Molecular recognition of a pyridoxamine 5'-phosphate oxidase by a nanobody

The target is pyridoxamine 5'-phosphate oxidase from Microlunatus endophyticus, or possibly one domain of it: MMTDHILRARQSLWVQSLDETGCWIRLATSTEGRLEVLTGTGVHHLVTEYRPYVAGQARGVVITVPAFNQLFQYAVHRYVTLEVDGEDNDAGRWAVLLSGVGHELDPAVPDDRLPLNWPDALVRRQLYIPAMKLAGSVAHPCN

The starting nanobody is: QVQLVESGGGLVQPGRSLRLSCAASGYSLSKVTRAWYRQAPGKQRELVASITSGSTANYADSVKGRFTISRDNGKNTVYLQMNSLKPEDTAVYYCNVRYLPYWGQGTQVTVSS

Backbone model:
């Protein structure tokens, strides 16, 4: 027996693809995502802090995790995917996938903006993921 | 695209005030952090102020207490109120969408007697 809200939700949505700029703007509205990593025991998801970052001509993200995180090693020099989702002002629900090969940053890259690692920050490790693949969509309620 | 247009720069005497504006078009920026940078001749571009979507403001030490950043999301616009201007504030001022490479063309601010 299917519930009414499942049937209504299927009838009430349409999906729009995002262009590159649309993906980057949405990525800049959030600070958390789910990093997909593959280990010897299968696929794992790591909830992580991220921010958009430009390294030379390349665009990507910097992932920040506590130094004790055991999943971090499975992202270094590996193809990984960050999934981020959120909501637009018009209640459209968006998702962006960013994939690339992870590179550990040590020491942390300087931010030419205000400092990220204010003195009260915990010791953290950073992973840079250049956007080798970037895709996004928005699901809208139907009229 | 995202387009950013600064305005409000000019030549003023030390101790006076200016208010810069940065109007954005192409995308609503109400949920991103907005920022002002400046670049003096022969120097690297430096962050002056930023304001989060929740209106939390951060300032460079050299401008704290003198400059105020604010935003009007209805107009997709961010402002920089610059009081007690000093000759050291002379620079081209740029607005930016923080963490992204979207910049305005800049507006000149010159503080000189």
């Amino acid at each position: 027996m299917m519930t009414d809200h499942i049937l209504r939700a299927r009838q009430s949505l349409w999906v729009q693809s995002l262009d590159e700029t649309g993906c980057w703007i949405r990525l800049a509205t959030s600070t958390e995502g789910r990093l997909e990593v593959l280990t010897g025991t299968g696929v794992h998801h790591l909830v992580t802090e991220y921010r958009p970052y430009v390294a030379g001509q390349a665009r990507g993200v910097v992932i920040t995790v506590p130094a004790f995180n055991q999943l971090f090693q499975y992202a270094v020099h590996r193809y990984v995917t960050l999934e981020v989702d959120g909501e637009d002002n018009d209640a459209g629900r968006w998702a962006v996938l960013l994939s690339g090969v992870g590179h550990e940053l040590d020491p942390a890259v300087p931010d030419d903006r205000l400092p990220l690692n204010w003195p009260d920050a915990l010791v953290r490790r950073q992973l840079y993921i250049p956007a080798m693949k970037l895709a996004g969509s928005v699901a809208h309620p139907c009229n | 695209q995202v387009q950013l247009v600064e305005s409000g720069g000019g030549l003023v005497q030390p101790g006076r005030s200016l208010r810069l504006s940065c109007a954005a078009s192409g995308y609503s920026l109400s949920k991103v952090t907005r920022a002002w940078y400046r670049q003096a001749p022969g120097k690297q571009r430096e962050l002056v102020a930023s304001i989060t979507s929740g209106s939390t403001a951060n300032y460079a030490d050299s401008v704290k207490g003198r400059f105020t950043i604010s935003r009007d999301n209805g107009k997709n616009t961010v402002y920089l109120q610059m009081n007690s201007l000093k000759p050291e504030d002379t620079a081209v001022y740029y607005c930016n969408v923080r963490y992204l490479p979207y910049w305005g063309q800049g507006t000149q601010v010159t503080v000189s007697s």

The site on the target combines a helical face (T21, W24, I25, R26, A28, T29), strand residues (R51 to V54, E87 to N89) and a loop (D112 to P115). The binder initially approaches with CDR1 (Y27, S30, K31, V32), CDR3 (Y99 to Y102) and framework residue V2, numbered sequentially rather than by an antibody scheme. Every structure and binding outcome here is computed, not measured. Each candidate is built on, and compared with, the best design so far, called the working design.

1. The first candidate carries Y99→F and Y102→T in CDR3; predicted affinity decreases. F99 keeps the target's P52 but trades R113 for W24 and a backbone hydrogen bond to R59, while the shorter T102 loses the target's I25. The binder shifts, pulling its Y27 away from the target's D19, T21 and G22. Either edit could be responsible.

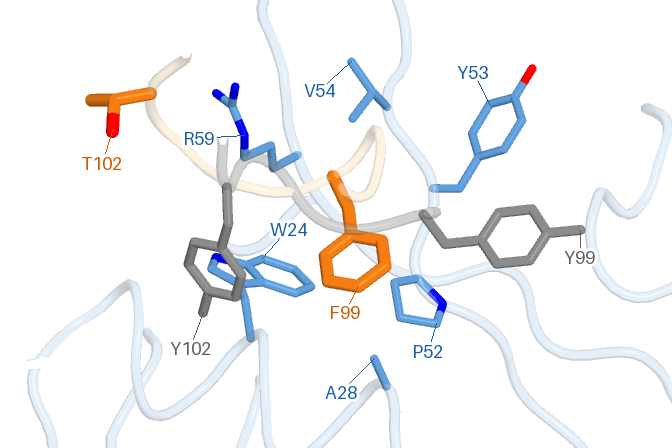
Y99→F and Y102→T near target W24, P52 and R59, with the old binder laid onto the new pose (old side chains gray, new orange, target blue). Each close-up shows one of several predicted models, with close polar atoms joined by dashes; the text counts only contacts that most of the models share.

2. Consider Y27→Q in CDR1 with P101→D in CDR3. The pair helps predicted binding. Y27 hydrogen-bonded to the target's D19 and lay against T21, G22 and I25; the flexible amide of Q27 bonds to R26 instead. D101 retains the target's V54 but not R59, and binder L29 reaches target I25. The credit cannot be divided, and both edits enter the working design.

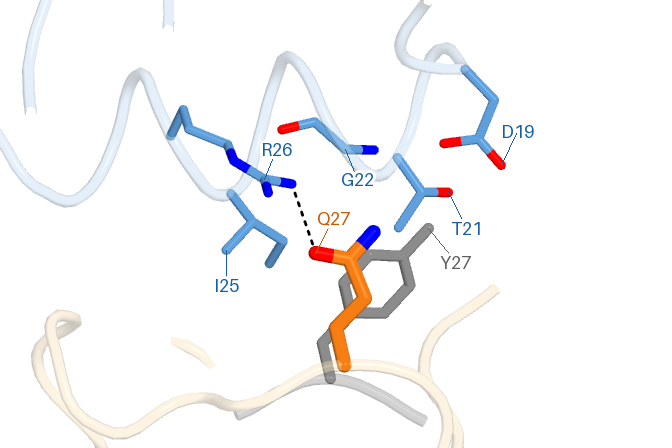
Y27→Q with target D19, T21, I25 and R26.

3. For the V32→D variant in CDR1, the predicted strength of binding shrinks sharply. V32 rested on the target's A28, and with aspartate no reliable pose emerges. Pressing a carboxylate against a methyl group probably costs hydration without supplying a partner.

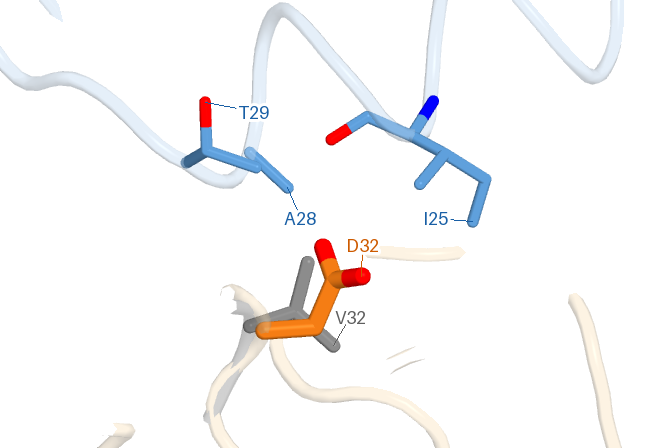
V32→D laid onto the earlier pose, beside target I25, A28 and T29.

4. With K31→R and D101→G on the binder, predicted affinity falls steeply. R31 preserves lysine's contacts with the target's T29 and E87 backbone and adds a salt bridge to D88. G101 exchanges packing on target V54 for a backbone hydrogen bond to R59, and binder V2, S30 and V32 lose their former partners. A new salt bridge does not guarantee a better interface.

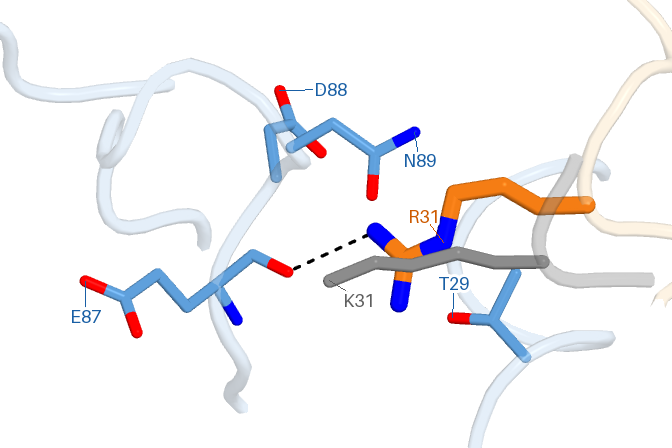
K31→R with target T29, E87 and D88.

5. Consider L100→P in CDR3. It badly hurts predicted binding. Leucine covered the target's W24, I25, A28 and P52, a hydrophobic patch spanning helix and strand. Proline has less reach and constrains the backbone, which may explain why no dependable pose is found.

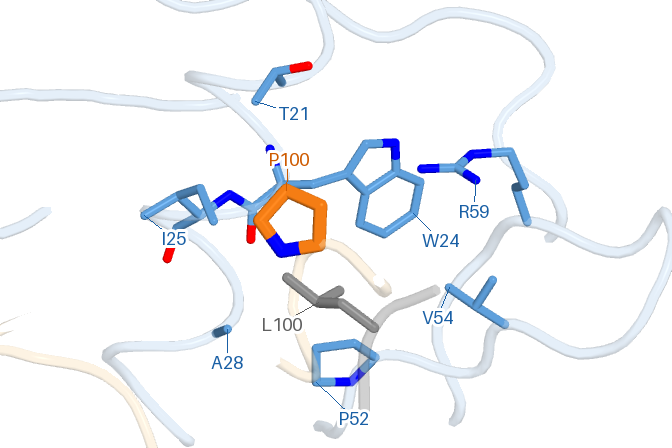
L100→P laid onto the earlier pose, among target W24, I25, A28 and P52.

6. For the S28→I variant in CDR1, the predicted strength of binding grows. Serine only brushed the target's I25 and N89, and isoleucine only brushes I25, so direct contact explains little. The loop may settle differently: binder Q27 now meets target D19 and T21, and binder L29 meets R26. The working design takes I28.

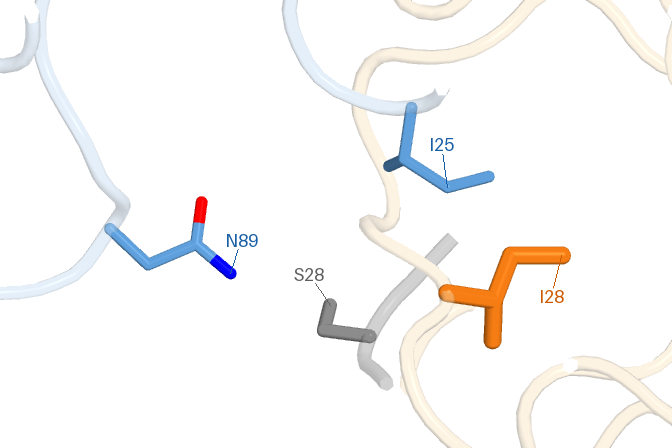
S28→I near target I25 and N89.

7. With V32→Y and Y102→T on the binder, predicted affinity drops far below that of the working design. Both original residues lay against the target's I25, and the candidate has no convincing pose. Tyrosine may crowd the helix or threonine may fall short of it; the effects cannot be separated.

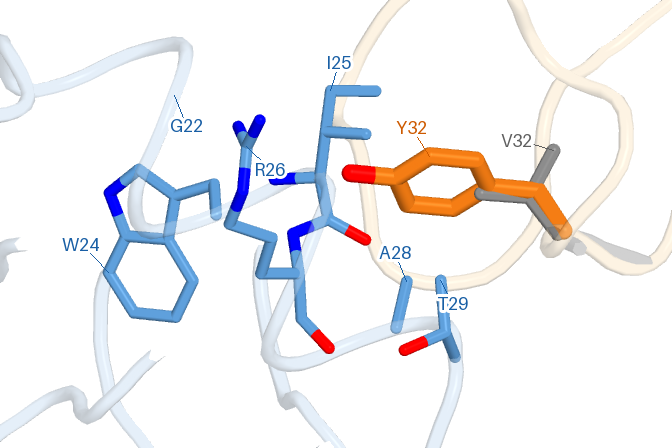
V32→Y laid onto the earlier pose, beside target I25, A28 and T29.

8. Consider Q27→N. It greatly weakens predicted binding. Glutamine hydrogen-bonded to the target's D19 and touched T21, whereas asparagine merely grazes I25. The amide is the same but the chain is one methylene shorter, suggesting that reach matters.

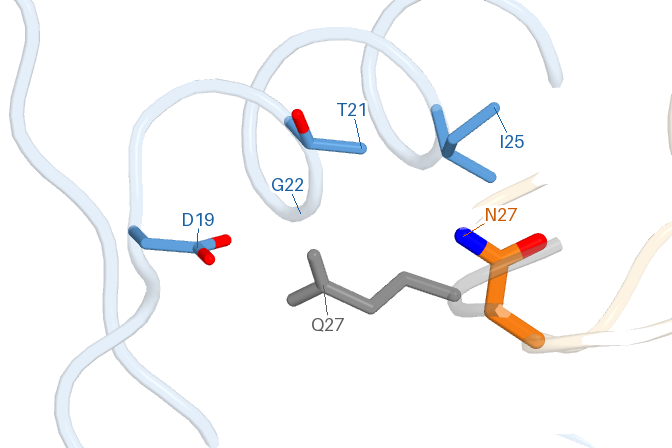
Q27→N with target D19, T21 and I25.

9. For the S55→G variant in CDR2, the predicted strength of binding stays about level. Neither residue makes lasting contact with the target, consistent with a position outside the interface. The working design keeps serine.

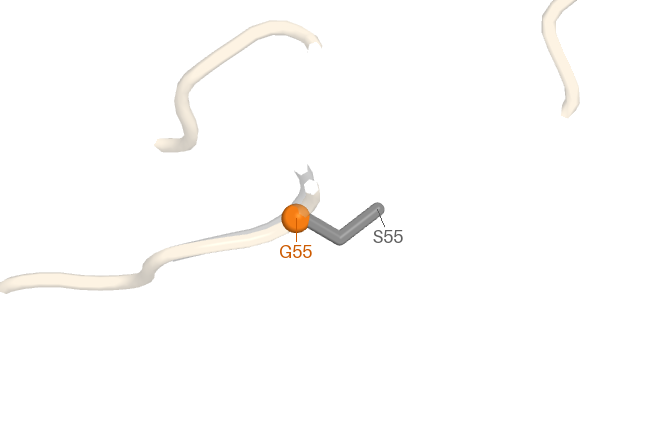
S55→G, with no target residue close enough to draw.

10. With Y99→M and D101→L on the binder, predicted affinity decreases sharply. Y99 lay against the target's R51 and P52, and D101 against V54; the candidate cannot be placed with confidence. Hydrophobicity alone seems insufficient here, perhaps because a flat ring at 99 or a polar group at 101 is needed.

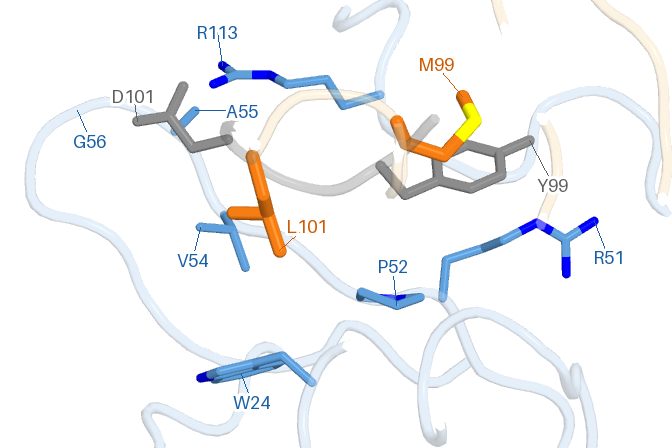
Y99→M and D101→L laid onto the earlier pose, near target R51, P52 and V54.

11. Consider D101→G on its own. It severely hurts predicted binding. Aspartate packed on the target's V54, which glycine scarcely reaches, and new contacts from binder L100 and Y102 to target R59 do not compensate. Lost packing and a looser loop are plausible causes, and this edit may also account for candidate 4.

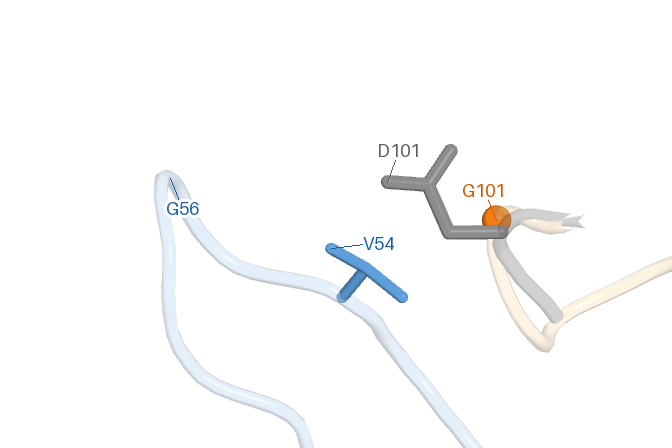
D101→G near target V54 and G56.

12. For the variant with Y99→K and D101→R, the predicted strength of binding collapses. No trustworthy pose replaces the old contacts with the target's R51, P52 and V54. The edits remove a ring and add positive charge near the target's R51, R59 and R113, so repulsion may contribute.

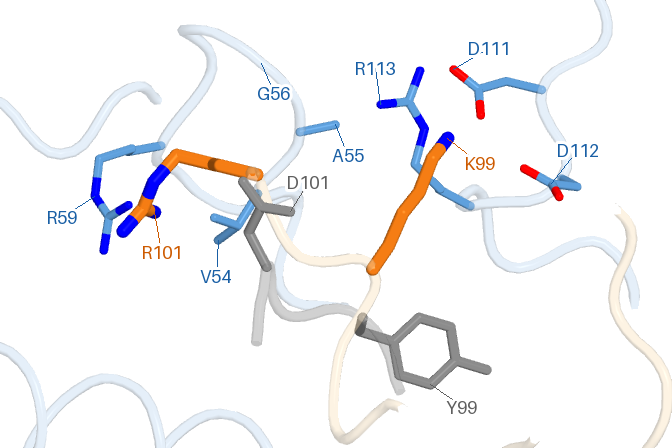
Y99→K and D101→R laid onto the earlier pose, near target V54, R59 and R113.

13. With L100→Y on the binder, predicted affinity is much reduced. Leucine's fit against the target's W24, I25, A28 and P52 gives way to an uncertain pose. Since both proline and tyrosine fare poorly, this patch appears to select for shape as well as hydrophobicity.

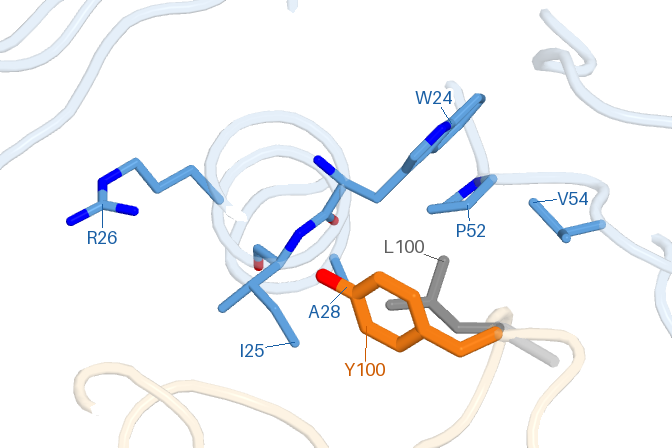
L100→Y laid onto the earlier pose, among target W24, I25, A28 and P52.

14. Consider Q27→R. It hurts predicted binding. Arginine gives up glutamine's contacts with the target's D19 and T21 and lies against N89. Binder I28 gains contacts, but binder L29 loses target R26. Together with the asparagine result, this suggests a preference for a neutral side chain of intermediate length.

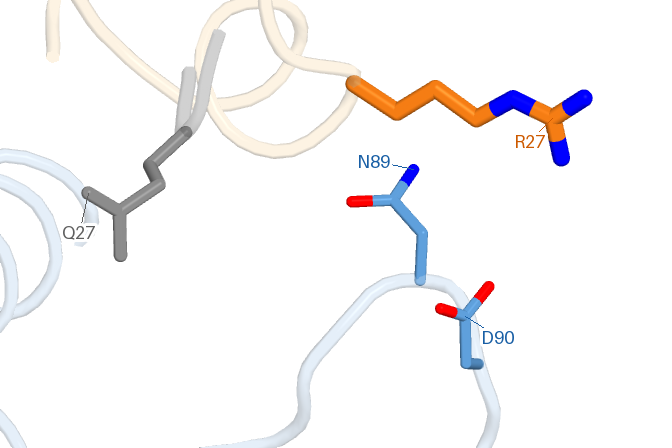
Q27→R near target N89 and D90, with the old binder laid onto the new pose.

15. For the variant with L29→I and Y99→P, the predicted strength of binding shrinks greatly. I29 loses leucine's hold on the target's I25 and R26, and P99 keeps P52 but loses R51. Salt bridges form from binder R98 to target D112 and from binder D101 to target R59, yet apparently cannot offset the lost packing.

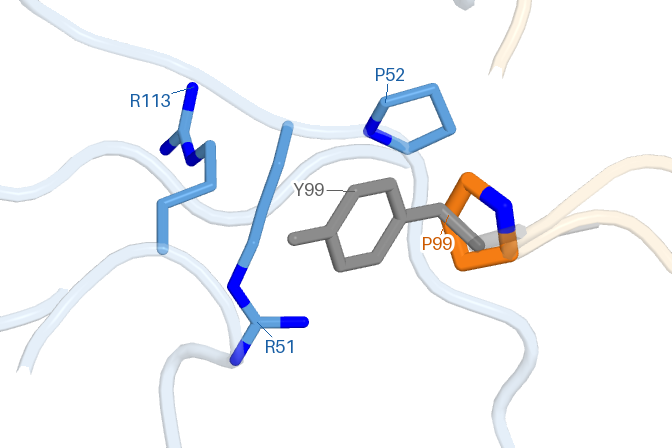
Y99→P with target R51, P52 and R113.

16. With I28→L and S55→G on the binder, predicted affinity increases. Where isoleucine skimmed the target's I25, leucine packs on both I25 and R26. Binder Q27 switches from target D19 and T21 to R26, and binder V32 settles on target A28 and T29, although binder L29 leaves I25. G55 makes no steady contact and was neutral alone, so the gain probably comes from leucine, whose more distant branch point may suit the helix. Both edits are kept.

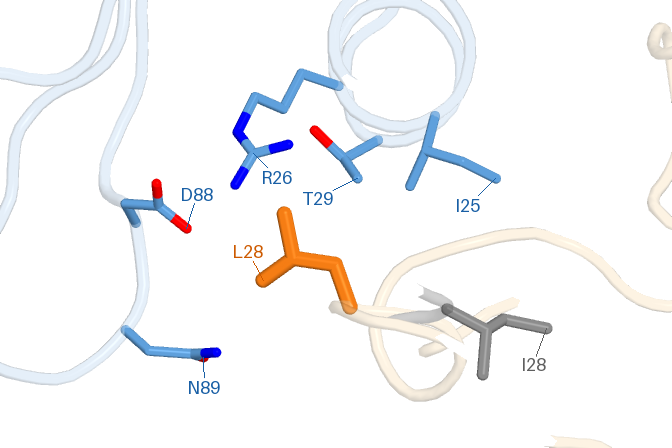
I28→L with target I25, R26 and T29, the old binder laid onto the new pose.

This last candidate is the best overall. It carries Y27→Q, S28→L, S55→G and P101→D, has a confidently modelled interface, and is predicted to bind far better than the start: QVQLVESGGGLVQPGRSLRLSCAASGQLLSKVTRAWYRQAPGKQRELVASITSGGTANYADSVKGRFTISRDNGKNTVYLQMNSLKPEDTAVYYCNVRYLDYWGQGTQVTVSS

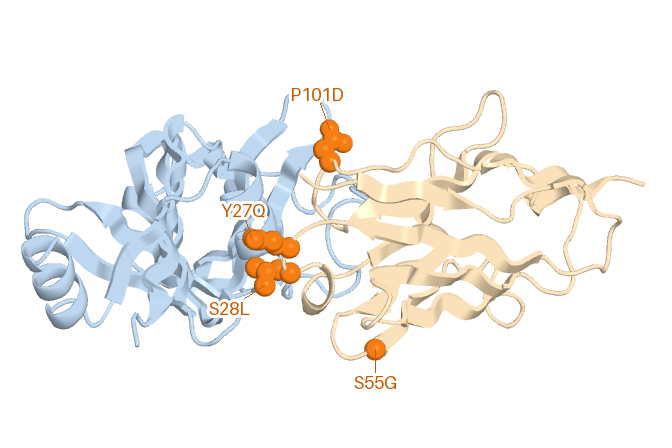
The final complex, with the target pale blue, the binder pale orange and side chains that differ from the start as orange spheres.

The predictions favor close, mostly nonpolar cover of the target's helix and neighboring strand. At the center, binder position 100 suits leucine, which contacts the target's W24, I25, A28, P52 and V54. Beside it, the favored residues are tyrosine at 99, against target R51, P52, R113 and P115; aspartate at 101, against V54; and tyrosine at 102, touching I25 and hydrogen-bonding to T21. The evidence for both tyrosines comes only from paired edits.

In CDR1, the models favor glutamine at 27 to bond with target R26, leucine at 28 to cover I25 and R26, and a small hydrophobe such as valine at 32 against A28 and T29. Binder position 55 tolerates serine or glycine. The predictions discourage aspartate at 32, proline or tyrosine at 100, glycine at 101, a shorter or positively charged residue at 27, and trading close packing for salt bridges.